# Refining a minibinder against a Gallaecimonas beta-barrel

The target was an outer membrane protein beta-barrel domain-containing protein from Gallaecimonas.

Target sequence: MNCKTPVAMALFCLAASQASATTFLTEAGASISRERIDPGSPGLEPYNESTEITPHLMAGAYRTAGQGLLGVALDLDRSNGSTLLGLRALDYRYPLWNNLEVHGFLGGARLDDTRPAYGYYYGFGASYRLPSKSWSIGLDFRGADKMARDKEPGEPTGRQDIYFDVYSLTLSIQKRF

Starting binder: QSFEEAAVEVLRAFADAFLEELEGGGDDEDDEEDHKIALAILYIIMSFVSPEAAEEFLREVERR

All structures and binding effects described here are computational predictions that only experiments could confirm.

## Contacts along both helices

The first mutant changed binder Phe3 to Leu in helix 1, and Ala38 to Glu and Phe48 to Leu in helix 2. On the target, Phe3 had touched Pro55, Leu57, Leu76, Asp77 and Arg78, Ala38 had met Leu130, and Phe48 had covered Ala30 and Ile53. It ranked far lower than the starting design, which remained the template for further mutations. No reliable pose emerged. Losing two rings or placing a charge beside a leucine could each have contributed.

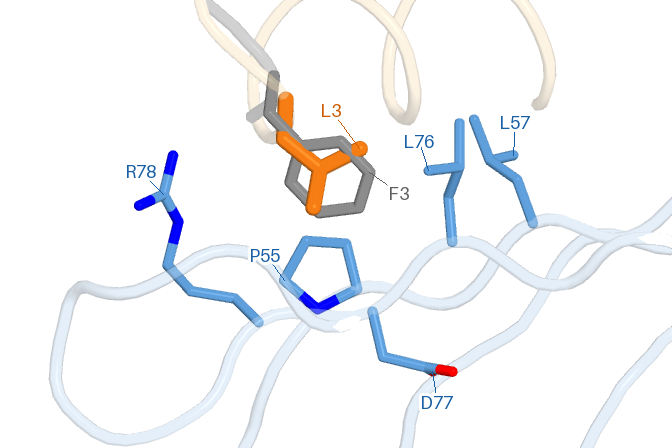
Phe3 to Leu, with the old side chain gray, the new one orange, and target Pro55, Leu57, Leu76, Asp77 and Arg78 blue. Each close-up shows one of several predicted models, with close polar atoms joined by dashes; some don't hold up in repeat predictions, and the text doesn't count them.

Next came Val10 to Leu, Asp31 to Asn and Phe48 to Asp, at positions that had touched target Leu57, Pro131, and Ala30 with Ile53, respectively. This mutant ranked far lower and could not be placed with confidence. A carboxylate on a nonpolar patch was a plausible cause, though not an isolated one.

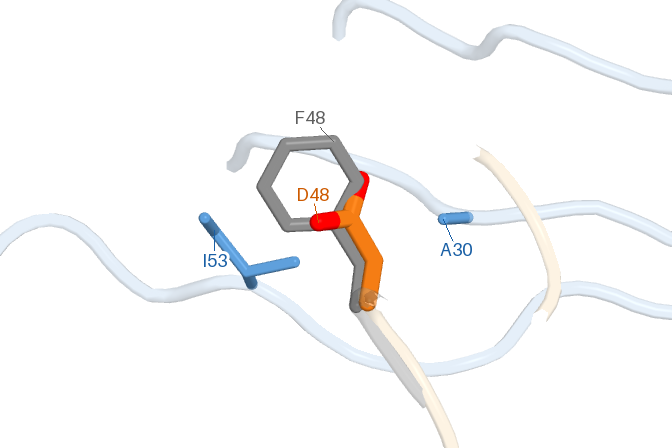
Phe48 to Asp, overlaid on the template's pose beside target Ala30 and Ile53.

Binder Glu4, which formed a salt bridge with target Arg78, was then changed to Ala. The result ranked far lower, with no dependable pose. Alanine has neither charge nor reach, and one or both probably mattered here.

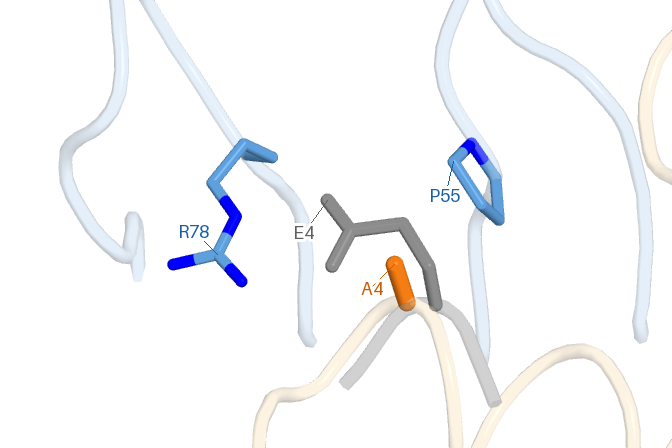
Glu4 to Ala, overlaid on the template's pose near target Pro55 and Arg78.

Another mutant combined Glu21 to Pro, Leu42 to Phe and Ile45 to Gln. Glu21 had hydrogen-bonded to target Trp135 and paired with Lys175. Leu42 had touched target Ile173, and Ile45 target Gly29, Leu171 and Ser172. The combination ranked far lower and gave no trustworthy complex. Proline may have disturbed helix 1, or the other mutations may have spoiled the nonpolar face of helix 2.

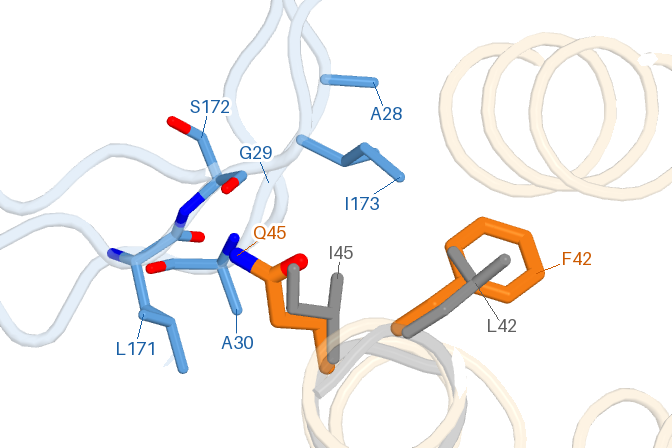
Ile45 to Gln and Leu42 to Phe, overlaid on the template's pose near target Gly29, Leu171, Ser172 and Ile173.

## Helix 1 across the strands

Ala17 to Glu replaced a small binder residue resting against target Trp135. The mutant ranked higher and became the template. Glu17 kept the tryptophan contact and added a salt bridge to target Lys175, so a second acid near that lysine likely explained the gain.

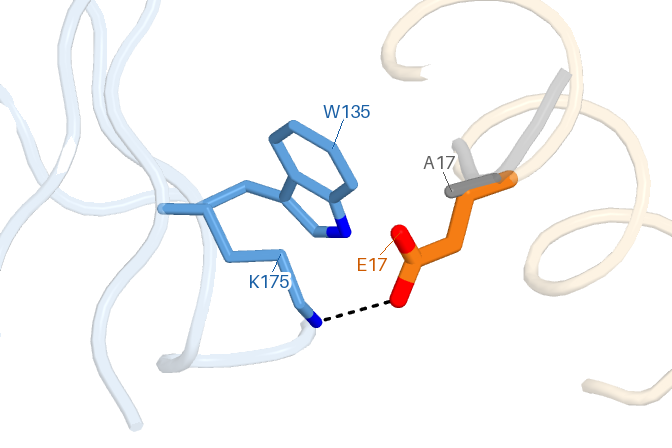
Ala17 to Glu beside target Trp135 and Lys175.

In this template, binder Glu4 touched target Pro55 as well as pairing with Arg78. Changing Glu4 to Arg gave a lower ranking. Arg4 still reached the proline, but the salt bridge was gone, and like charges may have repelled each other.

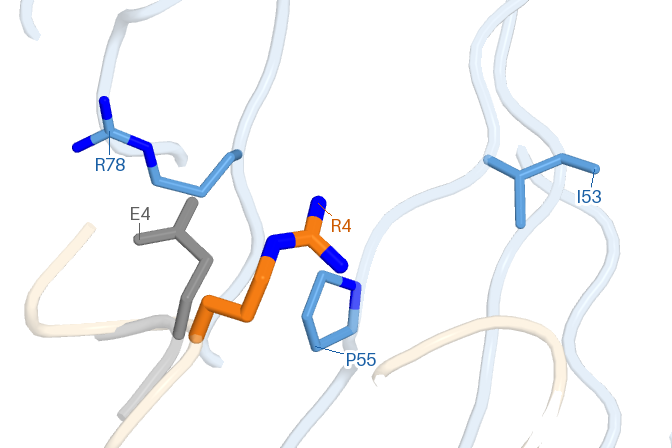
Glu4 to Arg near target Ile53, Pro55 and Arg78.

Phe14 to Ile altered a binder side chain that spanned target Thr26, Glu27, Ala28, Trp135 and Ile173. It ranked far lower. Ile14 retained only the last two contacts, and a new hydrogen bond from binder Glu21 to target Ser132 did not compensate. The shorter, branched side chain apparently could not stretch across the strands as the ring had.

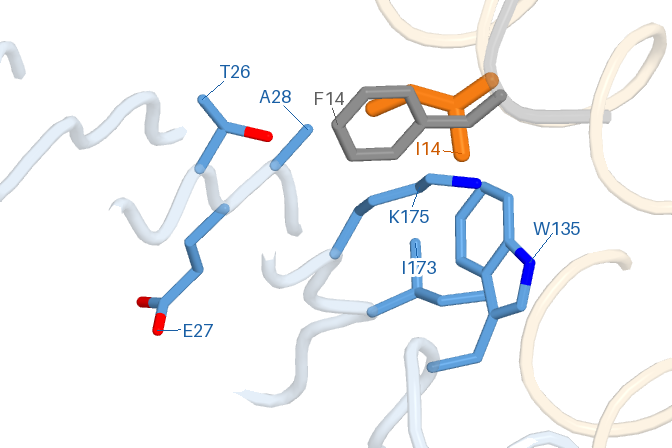
Phe14 to Ile among target Thr26, Glu27, Ala28, Trp135 and Ile173.

Glu4 to Asp shortened the binder acid that met target Pro55 and Arg78. This mutant ranked lower than the template. Asp4 kept the salt bridge but lost the proline contact. Together with the Ala and Arg mutants, this suggested that the position needed both negative charge and length.

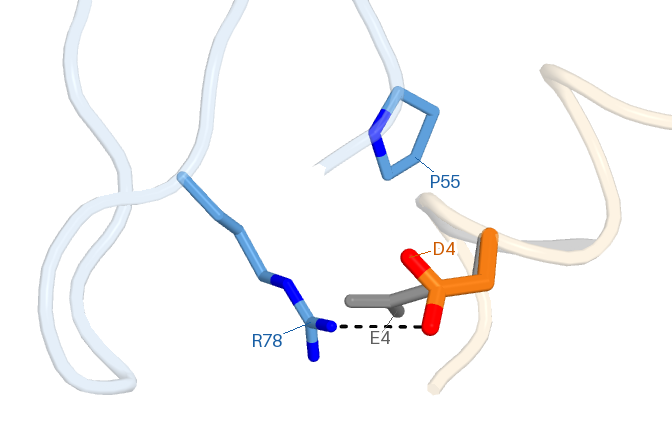
Glu4 to Asp beside target Pro55 and Arg78.

Phe14 to Tyr added a hydroxyl to the binder ring lying over target Thr26, Glu27, Ala28, Trp135 and Ile173. The ranking was essentially unchanged, and the template kept Phe14. Tyr14 preserved most of the packing and hydrogen-bonded to the target's Thr26 side chain and the backbone of Thr26 and Glu27. Those bonds may only have repaid the cost of taking the hydroxyl out of water.

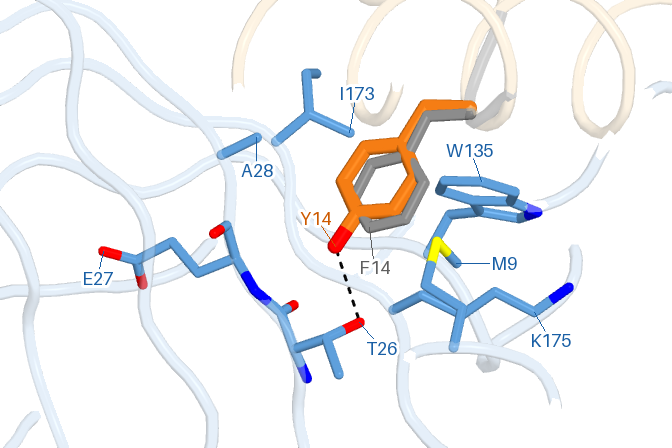
Phe14 to Tyr, with the old binder overlaid on the new pose, near target Thr26, Glu27, Ala28, Trp135 and Ile173.

## The helix 2 face and its helix 1 neighbors

Glu17 to Asp, Ile41 to Trp and Ile45 to Trp were made together. On the target, Glu17 had engaged Trp135 and Lys175, Ile41 had touched Ile137 and Leu171, and Ile45 had met Gly29, Leu171 and Ser172. The mutant ranked far lower, and its placement was uncertain. Two bulky rings may have crowded the interface, although the shorter acid could also have contributed.

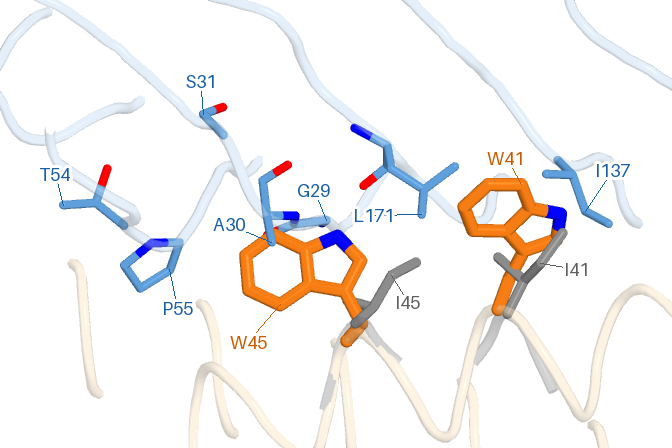
Ile45 to Trp and Ile41 to Trp, overlaid on the template's pose near target Gly29, Ala30, Ile137 and Leu171.

Binder Val49, which leaned on target Pro55, was changed to His. A lower ranking followed. His49 kept that contact, reached target Ala30 and Thr54, and hydrogen-bonded to the backbone of Gly29. These added contacts did not explain the decline.

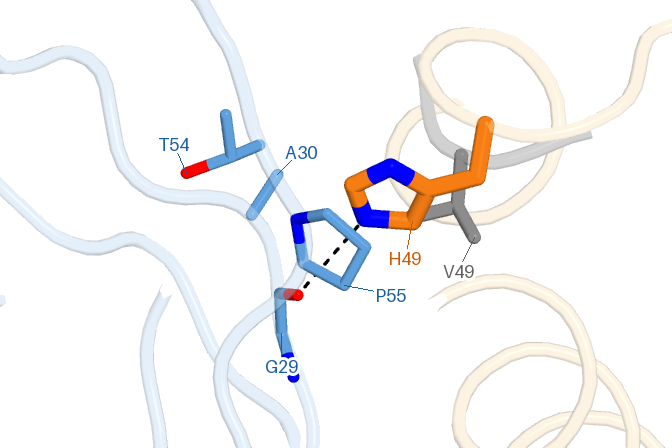
Val49 to His beside target Gly29, Ala30, Thr54 and Pro55.

Ala38 to Met lengthened a binder side chain that had touched only Leu130, in a target loop. This mutant ranked higher and took over as the template. Met38 reached target Trp135, Ile137 and Ile173 as well as Leu130, probably filling nonpolar space that alanine had left open. Elsewhere, binder Phe3, Val10 and Glu21 gained packing against target His56, Ala28 and Trp135, respectively.

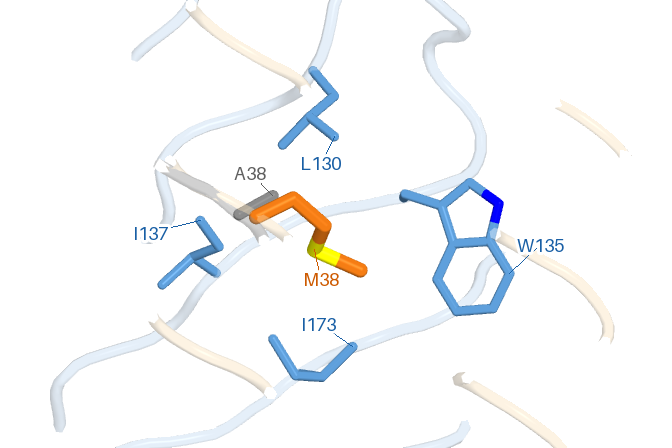
Ala38 to Met among target Leu130, Trp135, Ile137 and Ile173.

The next mutant carried Glu4 to Gln, Leu42 to Phe and Val49 to Pro. Their target partners had been Pro55 and Arg78 for Glu4, Ile173 for Leu42, and Pro55 for Val49. It ranked far lower, without a convincing pose. The lost charge, the larger ring and a proline within a helix were all possible causes.

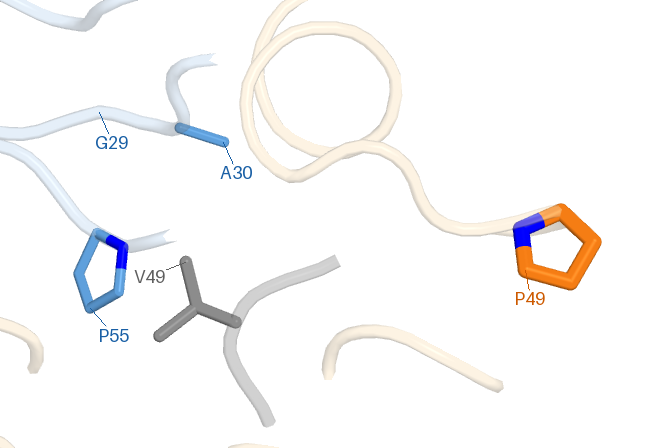
Val49 to Pro, overlaid on the template's pose near target Gly29, Ala30 and Pro55.

Phe14 to Tyr was then combined with Ile41 to Thr and Leu42 to Met. Phe14 had touched target Thr26, Glu27, Ala28, Trp135, Ile173 and Lys175. Ile41 had lain against target Ile137, Leu171 and Ile173, and Leu42 against Ile173. The mutant ranked higher, and all three mutations entered the template. Tyr14 again hydrogen-bonded to target Thr26 and Glu27, Thr41 and Met42 kept their predecessors' partners, and binder Met38 lost contact with target Trp135. Since tyrosine alone had been neutral in an earlier template, the gain may have come from the helix 2 mutations or from the combination.

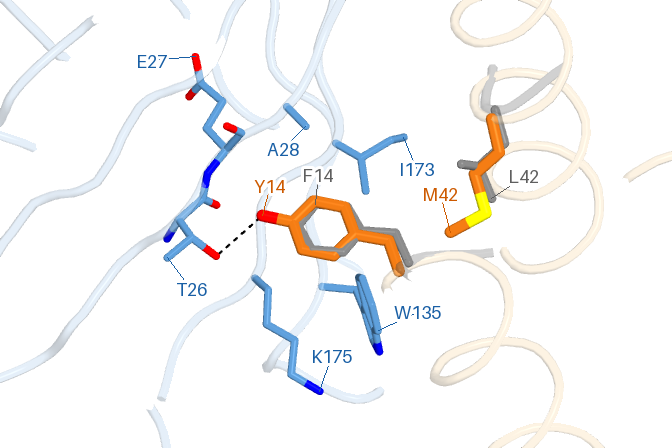
Phe14 to Tyr and Leu42 to Met near target Thr26, Glu27, Ala28, Trp135 and Ile173.

Ile45 to Gly removed the binder side chain facing target Gly29, Leu171, Ser172 and Ile173. It ranked far lower, and no reliable complex was predicted. Glycine probably left a gap in the packing and may also have loosened the helix.

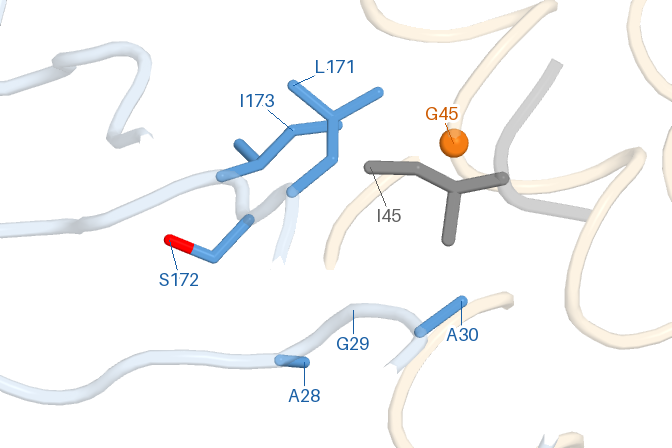
Ile45 to Gly, overlaid on the template's pose near target Gly29, Leu171, Ser172 and Ile173.

## The whole interface

The best design carried Phe14 to Tyr, Ala17 to Glu, Ala38 to Met, Ile41 to Thr and Leu42 to Met. It ranked far higher than the starting binder, with a confidently predicted interface.

Final binder: QSFEEAAVEVLRAYADEFLEELEGGGDDEDDEEDHKIMLATMYIIMSFVSPEAAEEFLREVERR

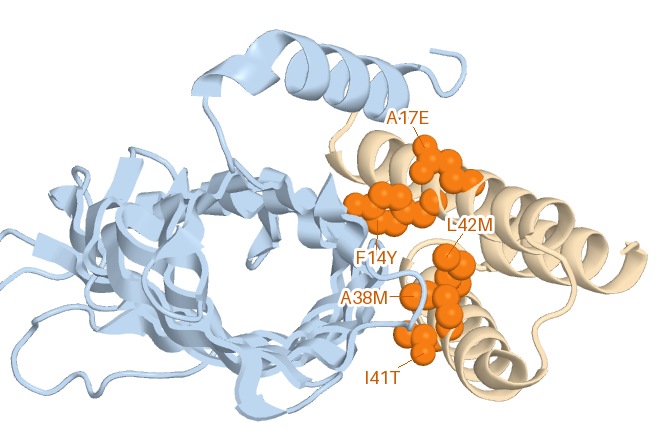
The final complex, with the target pale blue, the binder pale orange and the mutated side chains as orange spheres.

The predictions favored two helices laying mostly nonpolar side chains across the target's strands, with acids meeting its basic residues. On binder helix 1, that meant glutamate at position 4 for target Arg78 and Pro55, glutamate at 17 joining Glu21 at target Lys175, and Phe or Tyr at 14. On helix 2, it meant a long, flexible Met at 38, Ile at 45 and a compact Val at 49, with Thr41 and Met42 supported only in combination. Binder Phe3 and Phe48 supplied further packing, though neither was tested alone.

The predictions disfavored shortening or reversing the charge of binder Glu4, losing the ring at 14, and placing Gly at 45 or His at 49. Mutants with helical prolines, paired tryptophans or acids facing nonpolar patches also ranked far lower, although each carried other mutations.